Tuning a minibinder against a CdiI immunity protein

The surface this binder covers is a spread of beta strands and nearby loops, rich in aspartate and glutamate, with serines and a few hydrophobic side chains among them. It belongs to a CdiI immunity protein domain-containing protein from Comamonadaceae, and the sequence here may be just one domain of it.

Target sequence: MQLHYLDFDYSEDDAGNGVFDAMAAAWPEQLAALHAEVATVLGWAHAQFGEPGPIDEEADWDVDLGSLVETSERQTLAFDPVAQRLTAVPGAPGQPRHTVSVSISGRPAFCAALRERFGLDGP

The binder is a 92-residue miniprotein that meets this surface with its first two helices.

Starting binder sequence: SKEEKRRKKNKYRERALLKGFPKLFKKVEEMSPEERRREIEGIRARIFDRFNVLIKLNGGFAELKGEIDRLFDAGKPDEALEELKRRVKELQ

Predicted complex (target, then binder):
């Protein structure tokens, strides 16, 4: 299965326990699709490896999710030469920009399965 | 200890996140000058998305972000990208 939004990068320790980190940004039109992709990955991990948790405490995998929403408002400045003053004229509000971060860690068997299922670490 | 394991896990997360920068640099290098000008705000946003996570893992990244941000603010995006590339390579 190929991912459209998440582009995972990988690092591991000497024992082969690894961390996959990805982030994606979306405007409101794409947000539902981005969330669905994350849910697909986590749903697969849950189905195949059970509940997440600390890997050194009996879980095969763990996950850390982050979400950030940024908004902006542009303003036009106008100079009144009679009053010698600037005034801010409200502009159109900016659309929110959504960022999702996904960090998935796992034991070697989990990491191999995740790579195979989603085609990760390909050239 | 739990704190030691968390720091080690965060170190590997940091390494993974840093690997995303060379991928971005390669995409930028493949752009024409016209494409780069059109995309530069998006490129900057993607760089800073990654910094936002890196800073949570290692506060020392805040200073690097500030240095790169100042170059972008000065209208020097090519210098910002080259400096980021150099600094990321030093961290490898």
């Amino acid at each position: 299965m190929q991912l459209h939004y998440l582009d995972f990068d990988y690092s591991e320790d000497d024992a082969g326990n690894g961390v996959f980190d990805a982030m994606a940004a979306a405007w409101p039109e794409q947000l539902a699709a981005l969330h669905a992709e994350v849910a697909t990955v986590l749903g697969w991990a849950h189905a195949q490896f059970g509940e997440p948790g600390p890997i050194d405490e009996e879980a095969d995998w763990d996950v850390d999710l982050g979400s950030l929403v940024e908004t902006s408002e542009r303003q036009t400045l106008a100079f009144d030469p009679v009053a010698q003053r600037l005034t801010a004229v409200p502009g159109a509000p900016g659309q929110p920009r959504h960022t999702v971060s996904v960090s998935i860690s796992g034991r070697p068997a989990f990491c191999a399965a995740l790579r195979e299922r989603f085609g990760l670490d390909g050239p | 200890s739990k704190e030691e394991k968390r720091r080690k896990k965060n170190k590997y997360r940091e390494r993974a996140l840093l690997k995303g920068f060379p991928k971005l640099f390669k995409k930028v290098e493949e752009m024409s000058p016209e494409e780069r000008r059109r995309e530069i705000e998006g490129i900057r946003a993607r760089i800073f998305d990654r910094f936002n996570v890196l800073i949570k893992l290692n506060g020392g990244f805040a200073e690097l972000k500030g240095e790169i941000d100042r170059l972008f603010d000065a209208g020097k995006p090519d210098e910002a990208l080259e400096e980021l590339k150099r600094r990321v390579k030093e961290l490898q």

Each variant is built on the best design so far, called the current lead, and compared with it. All the structures and binding effects described here are computed, and none has been measured.

Variant 1. K19->M replaces a lysine in the binder's first helix that rests against target D9 and hydrogen bonds to the backbone of target Y10. There is reason to expect weaker binding, so the starting design remains the current lead. The variant cannot be placed on the target with confidence. Methionine has a similar reach to lysine but no side-chain amino group to donate a hydrogen bond, which may be what it lacks here.

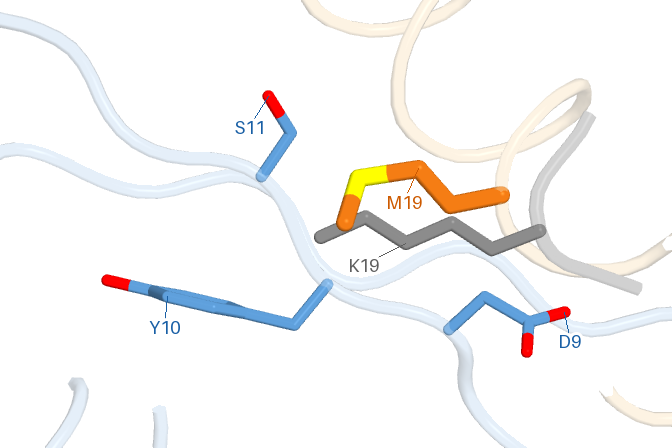
K19->M beside target D9, Y10 and S11, with the old side chain in gray, the new one in orange and target residues in blue. Throughout, dashed lines are the polar contacts of just the one model drawn; the description keeps to bonds found in a majority of the models.

Variant 2. Y12->L changes a first-helix tyrosine lying across target S11, E12 and D13. The predicted interface is far better than that of the current lead, and the replacement is carried forward. Leucine keeps all three neighbors and adds target V19, although binder K9 loses a hydrogen bond to target S105. A compact, branched side chain probably nests against the valine more easily than a broad ring can.

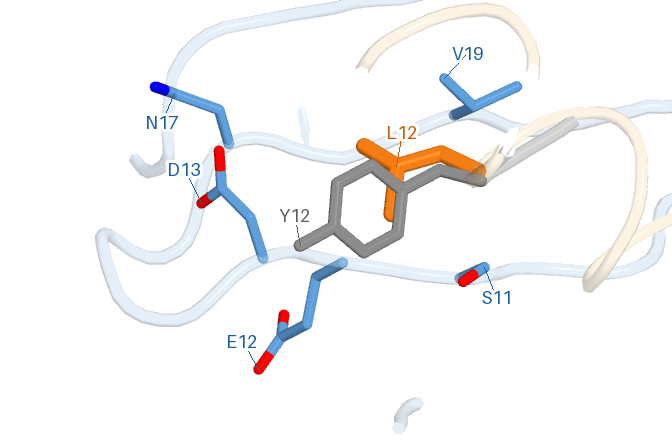
Y12->L among target S11, E12, D13, N17 and V19.

Variant 3. On the binder's second helix, V53 sits against target M23. Introduce V53->Y and what you get is a predicted decline in binding, so valine stays. Tyrosine still touches the methionine and also reaches target S101. The contacts alone do not explain the decline, though the ring may be too bulky for this spot.

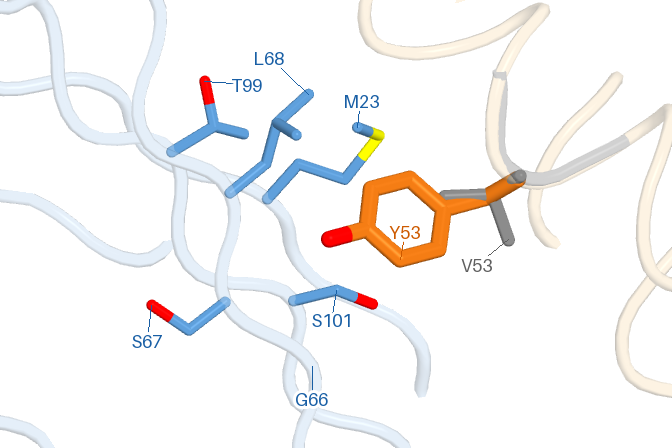
V53->Y with target M23, L68, T99 and S101.

Variant 4. K5->S/G20->H alters two first-helix positions: K5 leans on target D56 and forms a salt bridge with it, while G20 only grazes target D9. Modelled binding improves, and both replacements join the current lead. Serine hydrogen bonds to target D56, and histidine still hardly meets D9. Elsewhere, binder A16 loses contact with target D9, and binder R50 trades its salt bridge to D9 for a hydrogen bond to the target's M23 backbone. Neither replacement can be credited separately.

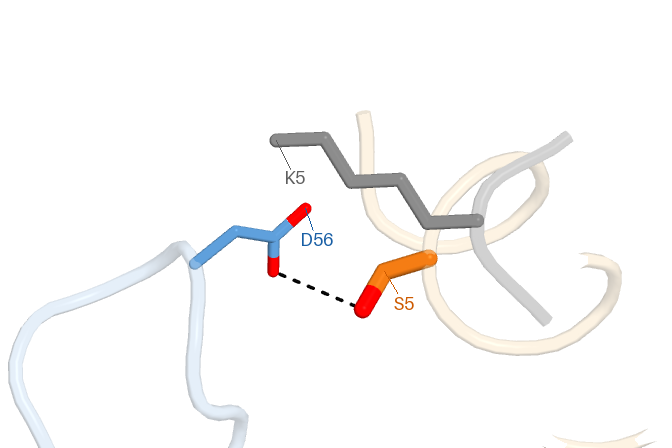
K5->S next to target D56.

Variant 5. R50->Y removes the second-helix arginine that now lies against target M23 and bonds to its backbone. It would seem that this leaves predicted affinity lower, and arginine is retained. Tyrosine preserves the packing but not the hydrogen bond, while binder H20 gains hydrogen bonds to target D9 and the backbone of target D21. Those gains apparently fail to make up for the lost bond or an awkwardly fitting ring.

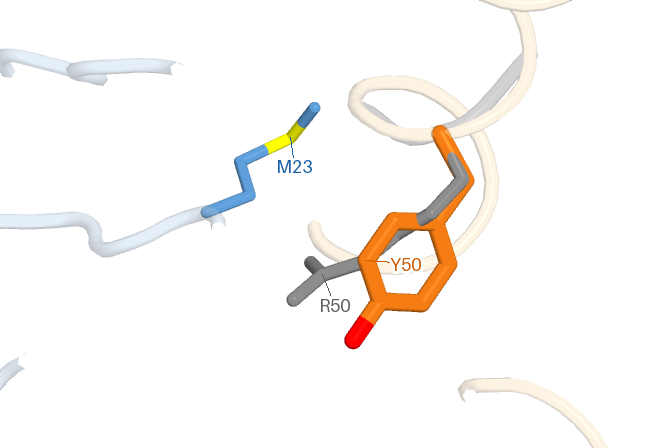
R50->Y alongside target M23.

Variant 6. K9->Q replaces a first-helix lysine that, in the current lead, forms salt bridges with target D62 and D64 and touches target S105. The change is predicted to strongly disfavor complex formation and is dropped. Glutamine only brushes target V19 and S105, though binder R15 picks up a hydrogen bond to the backbone of target E12. The likely cost is the charge, since a neutral amide cannot balance two aspartates.

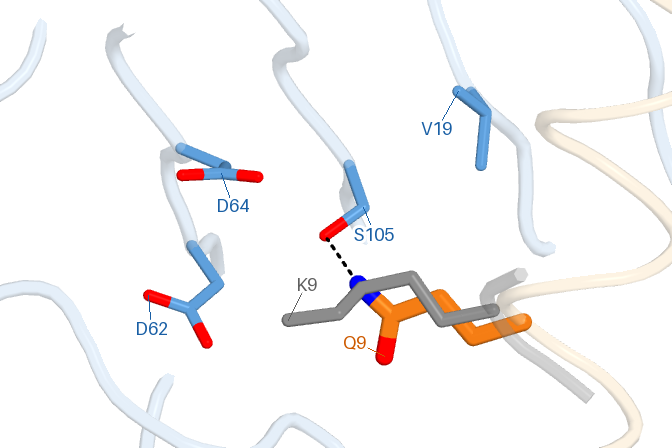
K9->Q with target V19, D62, D64 and S105.

Variant 7. L17->I exchanges a first-helix leucine resting on target D21 for its isomer. Stronger binding is expected, and this variant becomes the current lead. Isoleucine touches both D21 and M23 on the target, while binder R13 loses its hydrogen bond to target S103 and binder D49 loses contact with M23. Moving the branch closer to the backbone seems to give a better hydrophobic fit against the methionine.

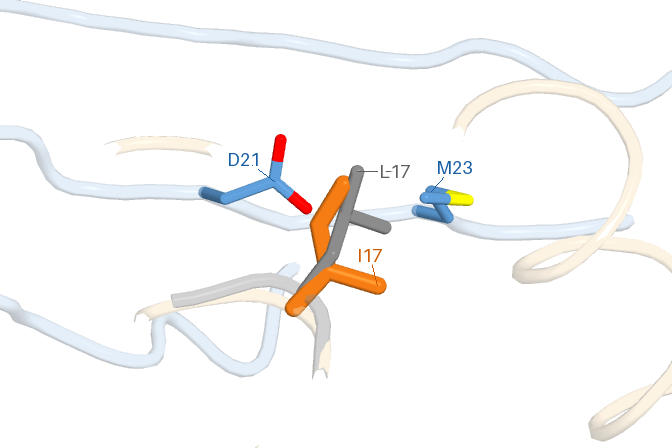
L17->I beside target D21 and M23.

Variant 8. K2->Y changes a lysine near the start of the binder's first helix that forms a salt bridge with target E57. The computed interface is about as good as the current lead's, which stays in place. Tyrosine makes only glancing contact with target D56 and E57. The lost salt bridge probably contributes little, as is common for charge pairs exposed to water.

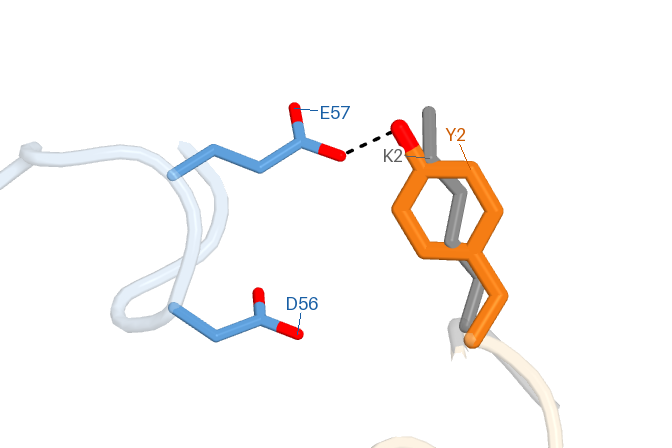
K2->Y near target D56 and E57.

Variant 9. L12->K/D49->E involves both helices. Binder L12 covers target S11, E12, D13 and V19, while binder D49 pairs with target R97, touches T99 and sits near the like-charged E70. Make both replacements and the result is a steep predicted decline in binding, so neither is kept. Lysine gains a salt bridge to target D13 but leaves S11. Glutamate holds on to target R97 and adds a hydrogen bond to T99, and binder R13 regains its bond to target S103. Putting a charge against target V19 may outweigh these new polar contacts, but either replacement could be responsible.

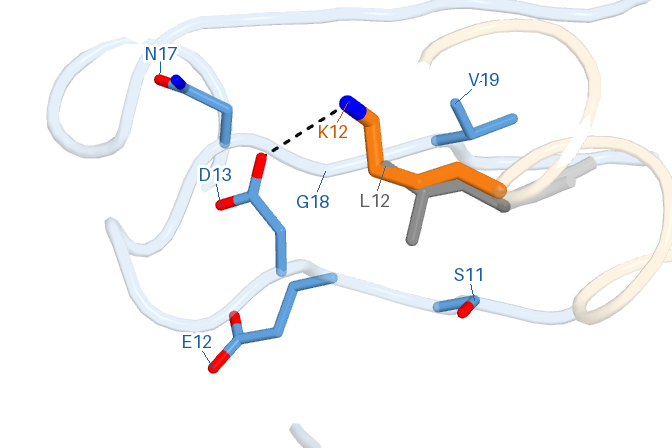
L12->K among target S11, E12, D13 and V19.

Variant 10. K2->R swaps the binder lysine paired with target E57 for another positive residue. Predicted binding remains comparable, and the current lead keeps its lysine. Arginine forms the same salt bridge, so its broader charged group appears to offer nothing extra at this loop.

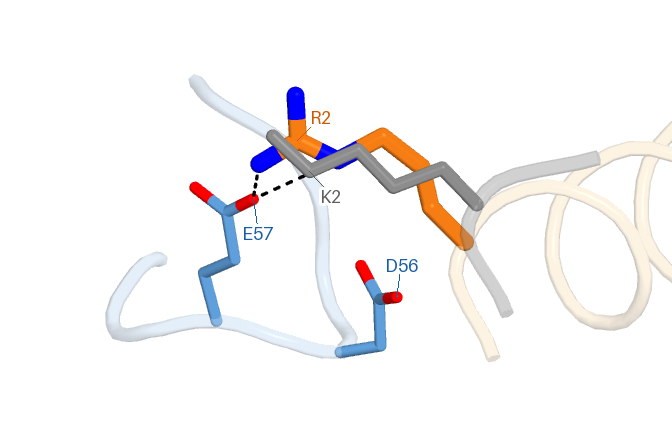
K2->R near target D56 and E57.

Variant 11. K2->W/K23->Y puts aromatic rings in place of two first-helix lysines, with K2 bridging to target E57 and K23 to target D7 and D9. Computed affinity comes out far lower, and the pair is set aside. No reliable arrangement of the complex emerges. Because binder position 2 accepts tyrosine, suspicion falls on the lost salt bridges of K23, although tryptophan could also contribute.

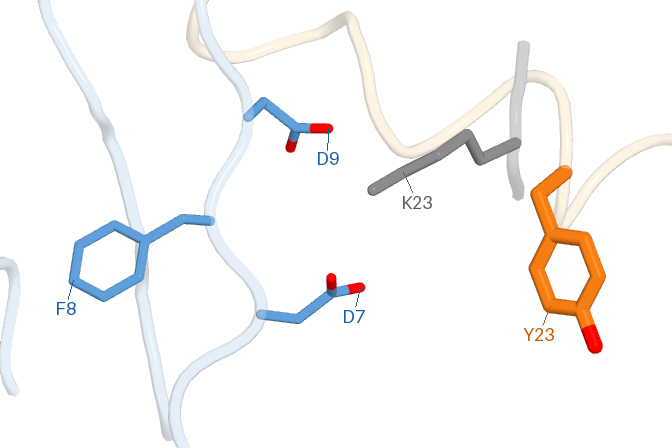
K23->Y with target D7, F8 and D9, shown with the variant laid onto the earlier design's pose.

Variant 12. A16->M/K23->R enlarges a first-helix alanine that sits against target Y10 and changes the lysine paired with target D7 and D9. Together they are expected to work heavily against complex formation, so the current lead stands. The binder's placement is too uncertain to read new contacts from. Arginine preserves the positive charge, which makes the added bulk at position 16 the more plausible cause.

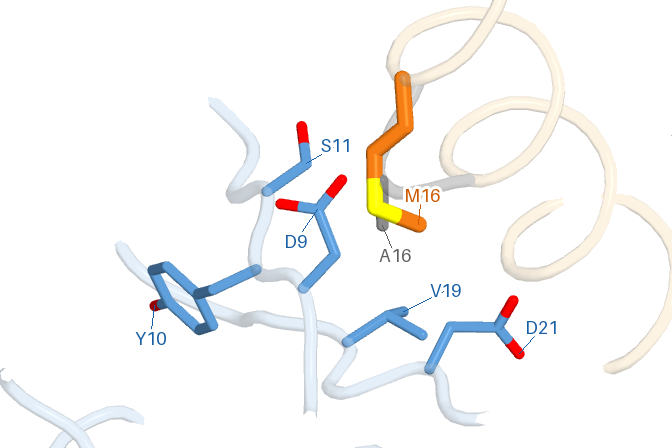
A16->M, one of the two replacements, with target D9, Y10, S11, V19 and D21.

Variant 13. A16->M now comes alone, replacing the binder alanine next to target Y10 while K23 is left intact. There is reason to expect much weaker binding, and alanine stays. Again the complex has no trustworthy geometry. Methionine is thus enough to cause a large predicted loss, probably because it keeps the helix from settling close to the target's strands. What K23->R would do alone remains unknown.

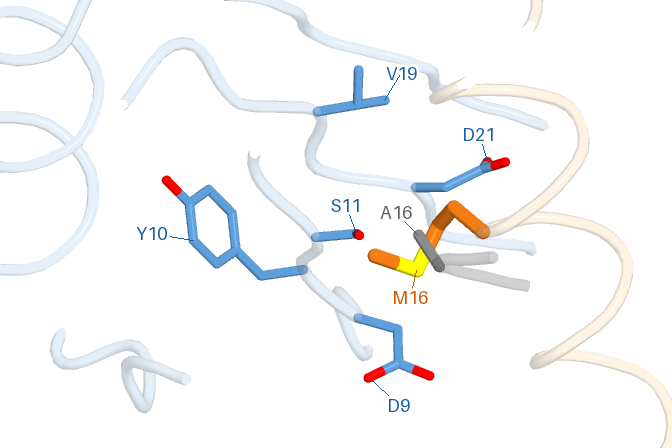
A16->M as a single replacement, with target D9, Y10, S11, V19 and D21.

Variant 14. K2->N/K19->I replaces the binder lysine paired with target E57 and the one that lies along target D9 and bonds to the Y10 backbone. The modelled interface is far worse than the current lead's, and neither replacement is carried forward. No dependable binding mode is found. Methionine at binder position 19 also fares poorly, while position 2 tolerates both its single replacements, so the lost backbone bond is a reasonable, unproven explanation.

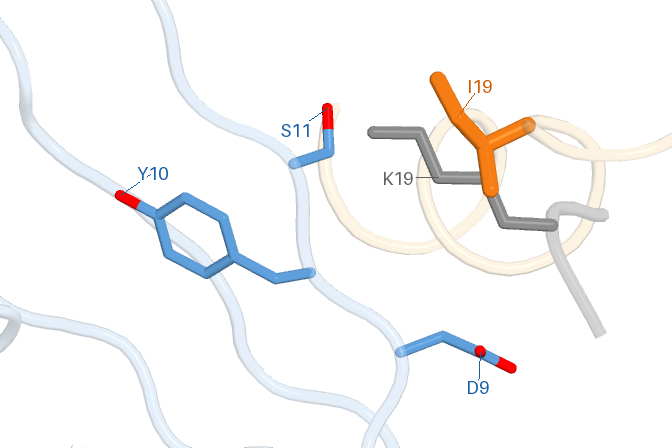
K19->I beside target D9, Y10 and S11.

Variant 15. On the second helix, R50 touches target M23 and bonds to its backbone, while N52 just skims target L68 and E70. Introduce R50->G/N52->R and predicted binding hardly shifts, leaving the current lead unchanged. Glycine nearly loses touch with target M23, but the new arginine lies against target L68 and forms a salt bridge with E70. Binder H20 also gains hydrogen bonds to target D9 and the D21 backbone. Gains and losses may be cancelling out.

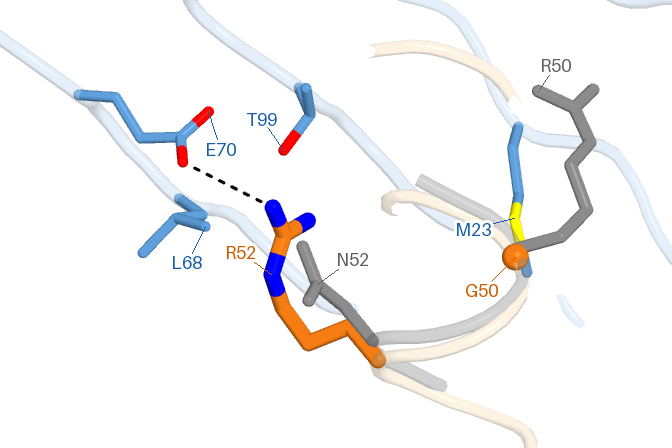
R50->G/N52->R with target M23, L68, E70 and T99.

Variant 16. S5->D replaces the first-helix serine that hydrogen bonds to target D56. Computed binding stays about the same, so serine remains. Aspartate contacts target P54 and D56 and hydrogen bonds to the I55 backbone, but it also brings a negative charge close to target D56 and D62. Binder K2, L12 and A16 add packing against target E57, G18 and D9, respectively. Charge repulsion plausibly offsets the added contacts.

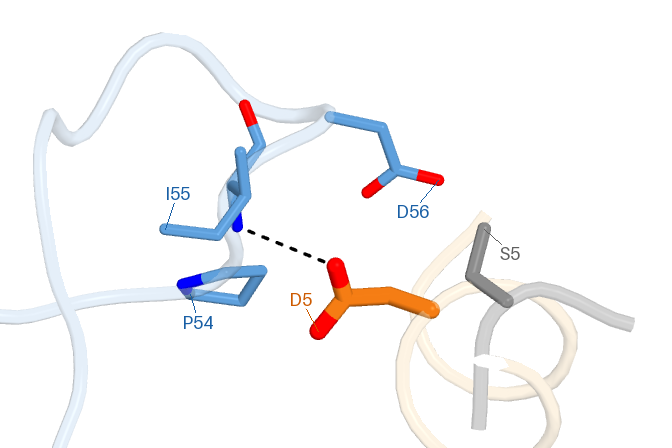
S5->D next to target P54, I55 and D56.

Variant 17. R15->L/I17->K changes a first-helix arginine that hydrogen bonds to target S11 and the isoleucine resting on target D21 and M23. It would seem that the pair leaves predicted affinity far lower, and it is not adopted. Leucine scarcely reaches target S11, while lysine forms a salt bridge with D21 and gives up M23. Binder R13 loses its own bridge to target D21, binder D49 its contact with target T99, and binder R50 its bond to the target's M23 backbone. Lysine may be competing with R13 for one aspartate, though the effects of the two replacements cannot be separated.

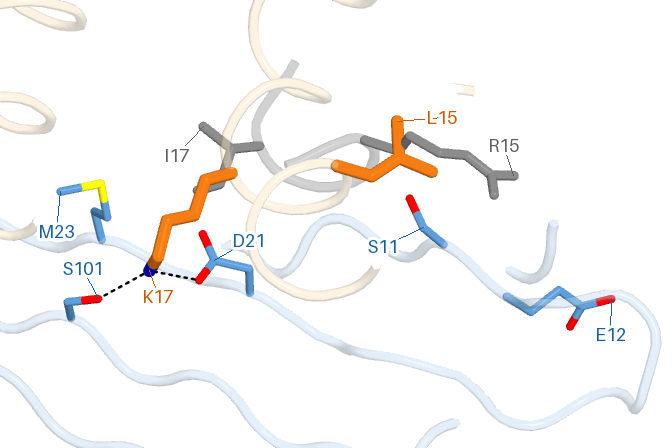
R15->L/I17->K with target S11, E12, D21, M23 and S101.

The best design overall is variant 7, which carries K5->S/Y12->L/L17->I/G20->H. It is predicted to bind far better than the starting design, and its interface is modelled with confidence.

Final binder sequence: SKEESRRKKNKLRERAILKHFPKLFKKVEEMSPEERRREIEGIRARIFDRFNVLIKLNGGFAELKGEIDRLFDAGKPDEALEELKRRVKELQ

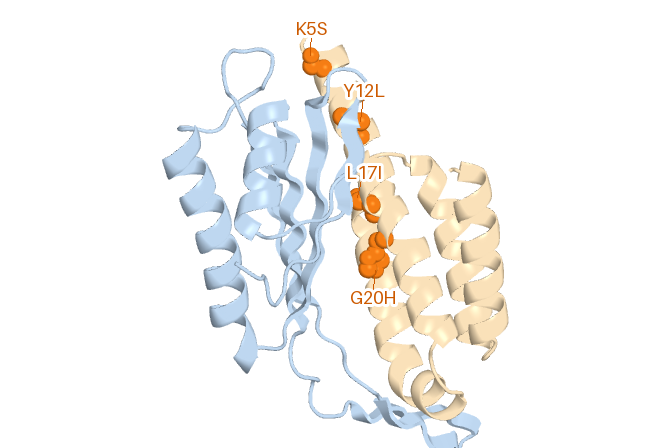
The whole final complex, with the target in pale blue, the binder in pale orange and the side chains that differ from the start as orange spheres.

Against this target, the predictions favor a first helix that meets the acidic surface with well-placed positive charges. Binder K9 pairs with target D62, binder R13 with target D21, and binder K23 with target D7 and D9, while binder K19 bonds to the backbone of target Y10. Single replacements support the two lysines at positions 9 and 19, and the case for R13 and K23 is less direct.

Between those charges, the predictions favor modest hydrophobic side chains: leucine at binder position 12 against target V19, alanine at 16 against target Y10, and isoleucine at 17 and valine at 53 against target M23. Arginine suits binder position 50 better than tyrosine, although glycine is tolerated there alongside arginine at 52. Binder S5 and H20 are favored as a pair, and positions 2 and 5 allow some variety.

The changes to avoid are added bulk at binder positions 16 and 53, neutral replacements for the lysines at 9 and 19, and, more tentatively, an aromatic ring at 23 or lysine at 12 or 17. Even on so acidic a surface, the predictions favor positive charge at particular sites, with close hydrophobic packing in between.